# Substitutions in a minibinder against a family 88 glycosyl hydrolase

The target was a family 88 glycosyl hydrolase from Paenibacillus.

Target sequence: MTCRQAACSPACGKGNLFTHDVLPKEHIDYAPILAFYRELAEGYSRLQGEHGLWHQVLTDPESYEEASCTSMFMYGFALGVRHGWLEQPETYAAAARAGWRGLCERAIDKQGNLYGVCKGSSWSYRHAYYKHELGWNLNDTHGIGIVLLAGIETYRMMQELQSGPARGDVRA

Starting binder: MSIVMQFIPLLIDYNDRLSAISDGEDYDELLEEMVEAVKEKIKDYDPGYNLSDFMKDLIAEFSKFMN

Co-folded model of the target and the binder:
């Protein structure tokens, strides 16, 4: 599975946000959808690369580090922590922070240029296509937008966690 | 204090609106709208200041809270 394919999943920012923002807690499907979300979040967190980024081919650390999906996973984790969707908030908060550090250290240069945002792709069975042939764009506008979302959502998460005792919030 | 702090309300507003969207095409359109709104606010701030300058300042500001 590529990072882009995973970023469109219900556990990532787009799909996940939709599901929980529109379902009241009283809905019969709320609990099973939340359980599925938590399972996917756990799986994706295990695939985070050693430098905090997710790779273009999620299971292959020799594929390049992809900035837009890294931002989407950060965004989804930060949002899940803020809304109390995730049972281990410190784990996912650490993952979001690691993603931000990875982006700043490896995907964004000192002049503010954004690297490593995957181009649009044709579907392929070939691992080598996604690893070697499908390229990335410098300063891709869509990627910049996703980085901004991830940045502000992680910032909000950190502010809420730093509120300390006033956030004696137990939402399960 | 970084100019990024002046953009925080705009970014939060778009984040909240994006979190409520169910359609992937509507999501992508609103995301592009956010980037254009940031560019327009940058022009109002300083004509010589660009999106890459903003990204640099955003990194510096947000990294204070991420470590």

All structures and changes in binding described here were computed rather than measured.

## Round 1: I12M and V35A

In essence, I12M and V35A reduced predicted binding. In the binder's first helix, methionine kept isoleucine's contacts with target I152 and R156 and added Y155. In the second, alanine only grazed target T141, where valine had rested, so lost packing may have been the cost. The starting design remained the running best.

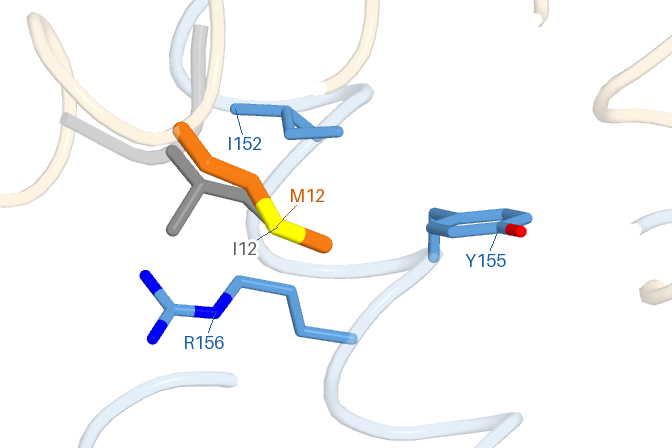
I12M beside target I152, Y155 and R156, with the old side chain gray, the new one orange and target residues blue. Each close-up shows one of several predicted models, with close polar atoms joined by dashes; the text follows the consensus of the predictions, so the two can differ.

## Round 2: S19D, L51Y and F62Y

The variant with S19D, L51Y and F62Y showed a loss in computed affinity. Aspartate gained a hydrogen bond to target Y75 but brought its negative charge near E153, a possible source of repulsion. Both third-helix tyrosines kept their predecessors' partners, although their hydroxyls may have suited these largely nonpolar sites poorly. None was retained.

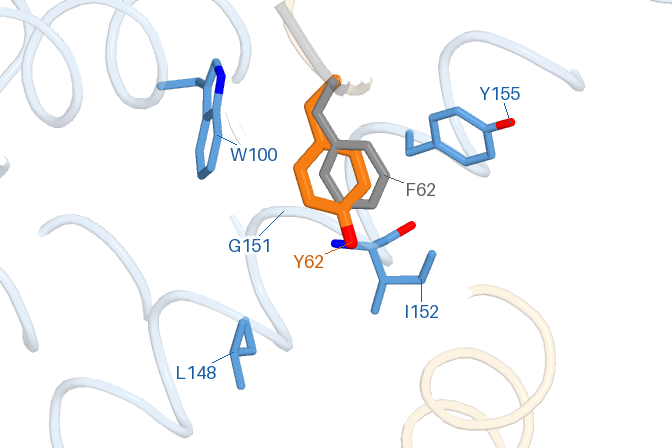
F62Y with target W100, L148, G151, I152 and Y155.

## Round 3: L31N and L58A

L31N and L58A merited a look because they hardly moved predicted binding. Leucine 31 had lain across target H142, G145, I146 and L149; asparagine kept G145 and hydrogen-bonded to the H142 backbone. Alanine 58 gave up target W100, which binder I59 now touched. These new contacts perhaps offset the losses, and the running best stood.

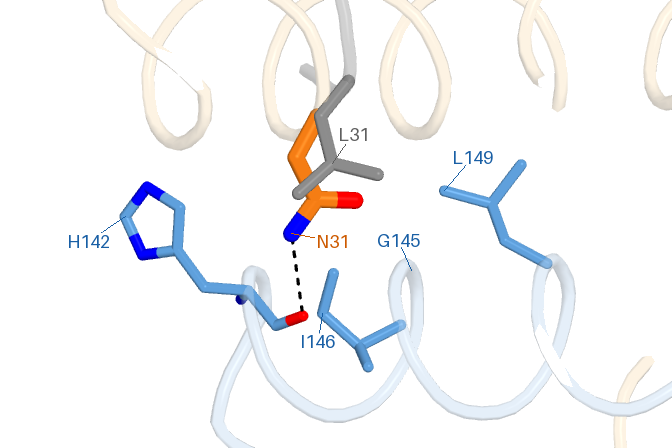
L31N with target H142, G145, I146 and L149.

## Round 4: L51Q and F54M

With L51Q and F54M, the binder was expected to bind worse. The new side chains still met target I144 and L148, respectively, but binder M55 lost target V147 and binder L58 lost W100. A polar amide and a flexible thioether may have supported the third helix less well than leucine and an aromatic ring. Both were discarded.

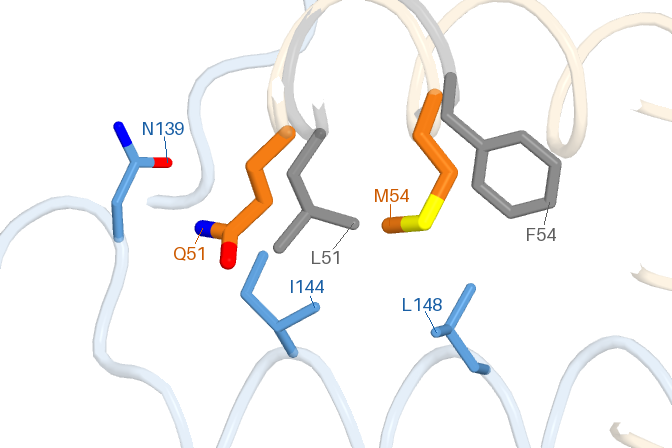
L51Q and F54M with target N139, I144 and L148.

## Round 5: K56A and M66I

Together, K56A and M66I boosted predicted binding. Alanine largely withdrew from target Q111, where lysine had rested. Near the binder's C terminus, isoleucine preserved methionine's backbone hydrogen bond to target R97 and its contacts with W100 and T154, while adding packing against R97, Y155 and M158. This broader fit plausibly helped, although neither substitution was tested alone. The pair became the running best.

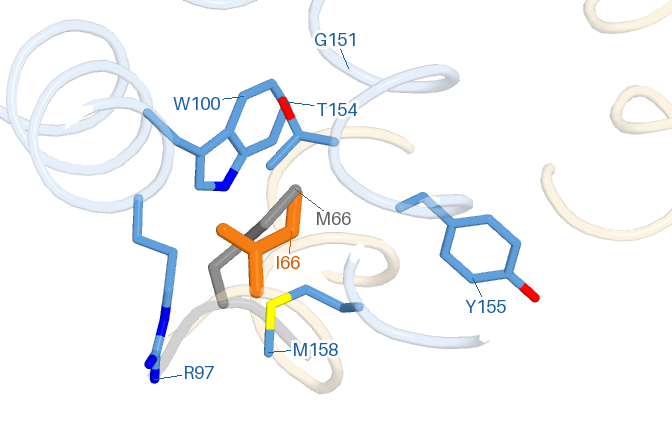
M66I with target R97, W100, G151, T154, Y155 and M158.

## Round 6: L18Y, S52Q and I59V

Adding L18Y, S52Q and I59V gave a gain in computed affinity. Tyrosine kept leucine's contact with target L149 and extended to Y75. Glutamine lost serine's hydrogen bond to the target Q111 backbone but reached beyond G112 to the loop residues N113 and N139, a suitable setting for an amide. Valine retained target C104 and I108 while releasing W100. The longer reach at 18 and 52 may explain the gain, and all three joined the running best.

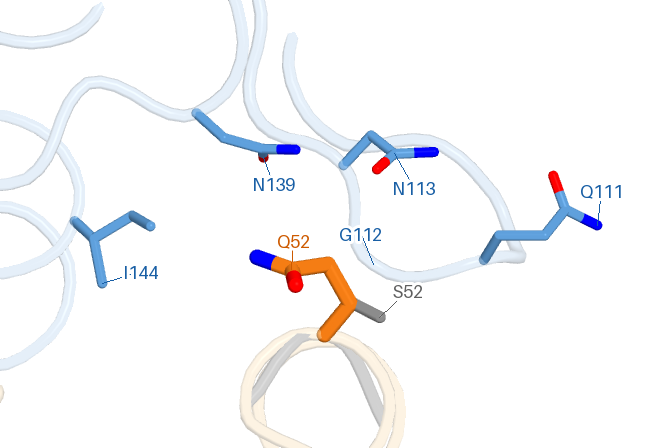
S52Q with target Q111, G112, N113, N139 and I144.

## Round 7: D16Q and S19N

D16Q and S19N were notable for leaving predicted binding about level. Glutamine gave up the first helix's salt bridge to target R156. Asparagine, like serine, hydrogen-bonded to target Y75 and touched L79, but also lay against Y75. Either the bridge mattered little or the added packing compensated. Neither was kept.

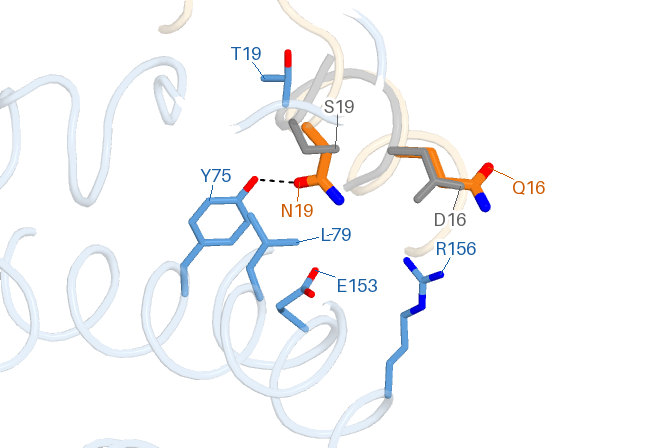
S19N and D16Q with target T19, Y75, L79, E153 and R156.

## Round 8: A20V, M34S and L51Y

Given A20V, M34S and L51Y, the binder was predicted to hold the target less well. Position 20 had no lasting contact either way, and tyrosine 51 still met target I144. Methionine 34 had covered target G145, L148 and L149, whereas the small, polar serine only brushed G145. Binder I8 and I12 also lost target I152. Diminished hydrophobic contact was a likely cause, and the variant was dropped.

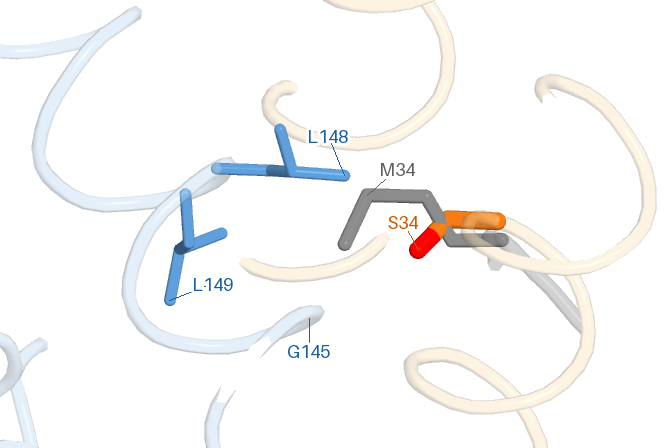
M34S with target G145, L148 and L149.

## Round 9: L11W, D23N and M34L

The net effect of L11W, D23N and M34L was weaker predicted binding. Tryptophan still touched target I152, leucine 34 kept methionine's partners, and loop position 23 stayed clear of the target. Neighboring binder I12 lost I152, perhaps crowded by the indole, but the contacts gave no firm explanation. The running best was unchanged.

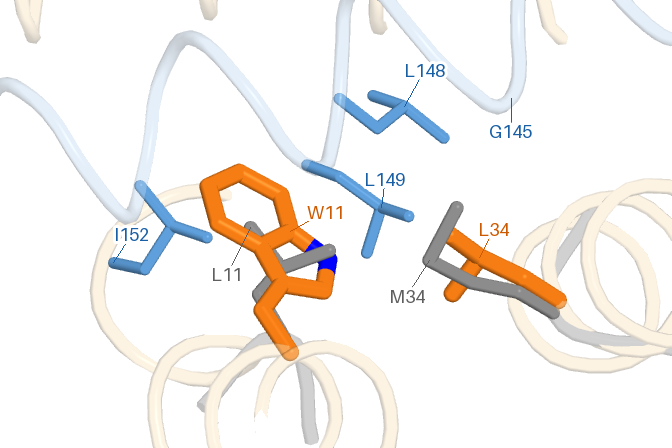
M34L and L11W with target G145, L148, L149 and I152.

## Round 10: D23L and F54M

The D23L and F54M variant showed a large loss in computed affinity. Leucine reached target G15 and L17, where aspartate had made no lasting contact. Methionine lost phenylalanine's faint contact with target L148, and binder V35 and M55 both left target I144. As in round 4, the ring may have been needed to brace the binder's helices, although D23L could also have contributed. Both were set aside.

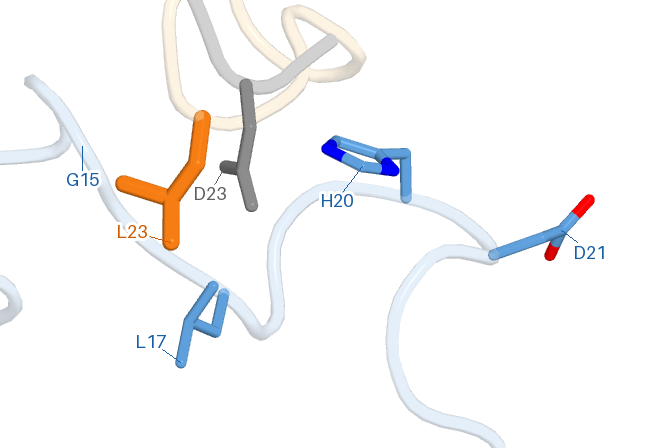
D23L with target G15, L17, H20 and D21.

## Round 11: Q52N and F65V

Q52N and F65V were of interest for making little difference to predicted binding. The shorter amide kept target G112 and hydrogen-bonded to N113, but no longer reached N139. Valine met target Y155 as phenylalanine had, suggesting that this contact needed no ring. The running best stayed.

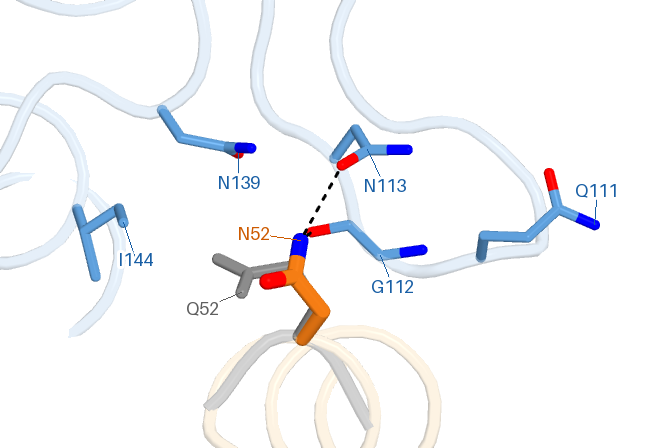
Q52N with target Q111, G112, N113, N139 and I144.

## Round 12: I12L, A56K and N67A

With I12L, A56K and N67A, the binder was expected to bind about equally well. Leucine preserved the contacts with target I152 and R156, and the terminal alanine improved on asparagine's glancing contacts, touching R101 and bonding through its backbone to R97. The restored lysine, like alanine, only skimmed target K110 to G112, hinting that M66I had mattered more in round 5. None was adopted.

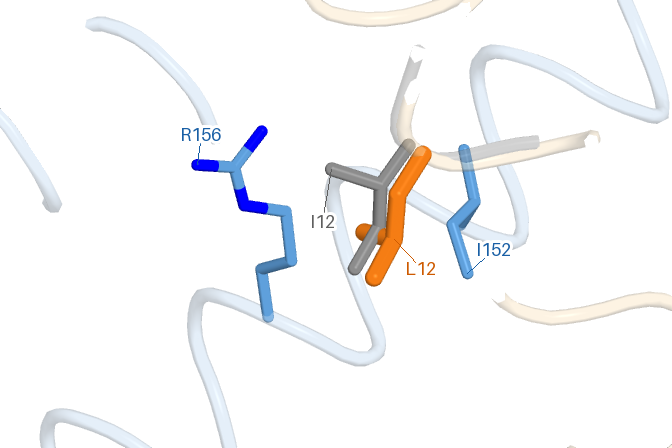
I12L with target I152 and R156.

## Round 13: D23S and M34Y

Overall, D23S and M34Y left predicted binding as it was. Serine, like aspartate, stayed off the target. Tyrosine lost target G145 but still covered L148 and L149, which serine 34 had not. Binder I8 and I12 again lost target I152, so that loss alone seemed insufficient to explain rounds 8 and 9. The running best held.

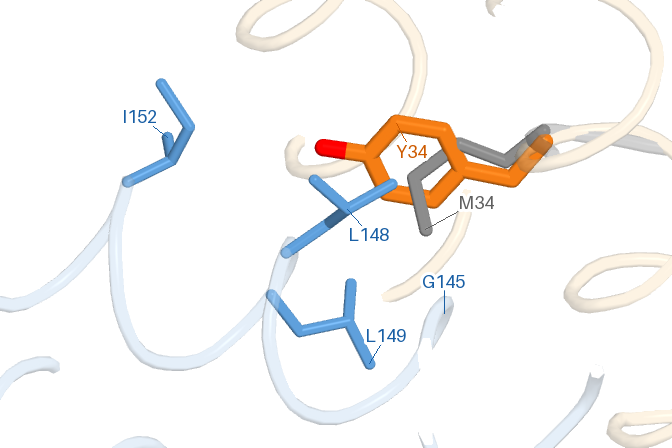
M34Y with target G145, L148, L149 and I152.

## Round 14: I12M, I21L and M55L

The variant carrying I12M, I21L and M55L showed no clear change in computed affinity. Leucine 55 kept target G112 but exchanged I144 and V147 for another hydrophobic partner, I108. Leucine 21 brought faint contacts with target H20 and D21. Methionine 12 again added target Y155, and its apparent tolerance here pointed toward V35A as the liability in round 1. Nothing was carried forward.

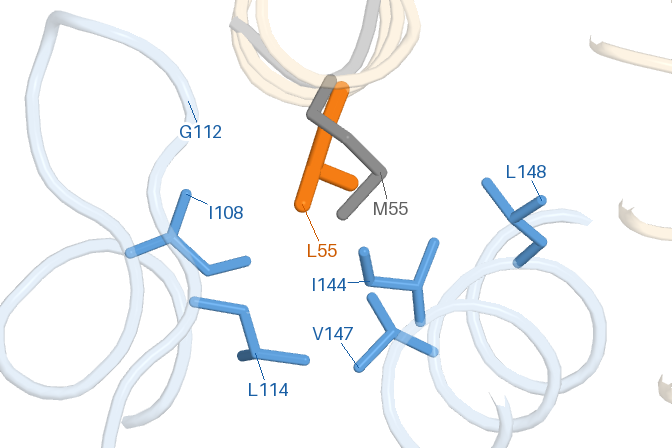
M55L with target I108, G112, L114, I144, V147 and L148.

## Round 15: Y27K and L31I

Y27K and L31I deserved attention because predicted binding scarcely shifted. Tyrosine had rested against target K14 and hydrogen-bonded to its backbone; lysine bonded to the target T19 backbone instead. Isoleucine kept leucine's partners and added target I146. These looked like even exchanges along the second helix, and the running best remained.

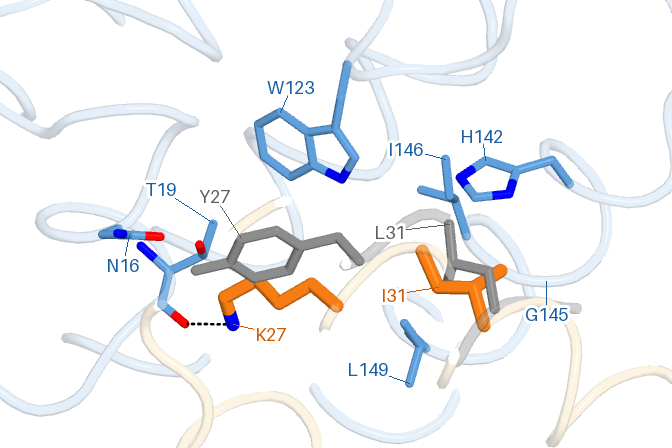
L31I and Y27K with target N16, T19, W123, H142, G145, I146 and L149.

## Round 16: N15K, D28L and L31V

After N15K, D28L and L31V, the binder was predicted to bind about as well as before. Asparagine had hydrogen-bonded to target E153 and the L149 backbone. Lysine formed a salt bridge with E153 but approached the positive R82 and R156, possibly cancelling the benefit. Leucine 28 lost the salt bridge to target K14 and valine 31 lost L149, though both still touched H142. None was retained.

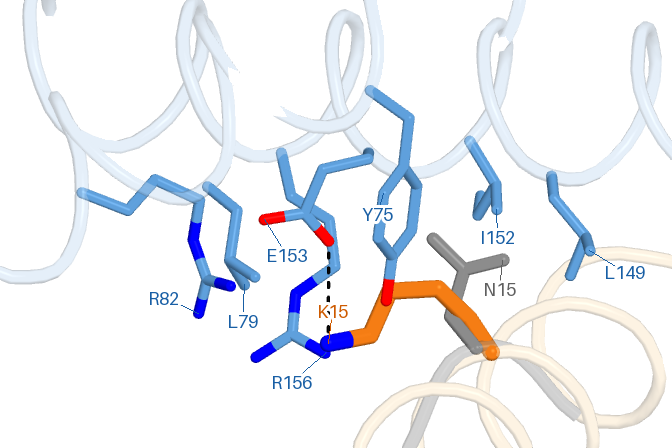
N15K with target Y75, L79, R82, L149, I152, E153 and R156.

## Round 17: I21Q and D23H

In effect, I21Q and D23H left predicted binding unchanged. Neither original loop residue had a lasting target contact. Glutamine only grazed target G15, and histidine N16 and V22, probably too lightly to matter. Neither was kept.

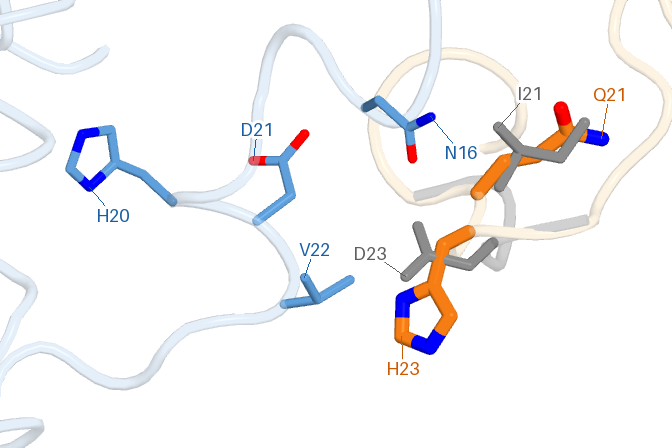
D23H and I21Q with target N16, H20, D21 and V22.

## The final design

The overall best was the round 6 design, carrying L18Y, S52Q, K56A, I59V and M66I. Its interface was modelled with confidence, and its predicted binding was far better than that of the starting design.

Final binder: MSIVMQFIPLLIDYNDRYSAISDGEDYDELLEEMVEAVKEKIKDYDPGYNLQDFMADLVAEFSKFIN

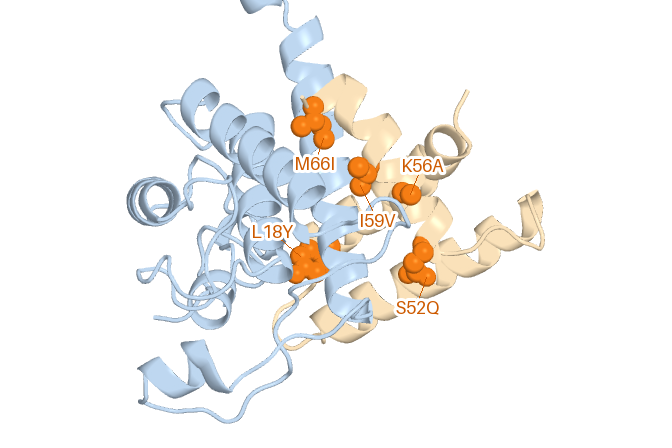
The whole final complex, with the target pale blue, the binder pale orange and side chains differing from the start as orange spheres.

## What the target wants from a binder

The predictions favored broad hydrophobic coverage of the target's helical surface from T141 to Y155. Binder I8, L11 and I12 covered target I152; L31, M34, V35, L51, M55 and L58 covered the stretch from T141 to L149; and F62 lay against W100, G151, I152 and Y155. The improved designs added isoleucine at 66 near target W100 and Y155, tyrosine at 18 against Y75, an amide at 52 beside N113, and compact side chains at 56 and 59.

Binder positions 12, 31, 55 and 65 accepted other hydrophobic residues, and 31 also took a hydrogen-bonding asparagine. Position 34 tolerated tyrosine, although the variant with leucine fared worse. The salt bridges from binder D16 and D28 appeared replaceable, and added contacts from the loop at 21 and 23 brought no predicted gain.

Because substitutions came in groups, individual cautions remained inferences. The predictions argued most consistently against replacing L51 with tyrosine or glutamine, or F54 with methionine. More tentatively, they favored avoiding small side chains at 34 and 35, tryptophan at 11, leucine at 23, tyrosine at 62, and a negative charge at 19 beside target E153.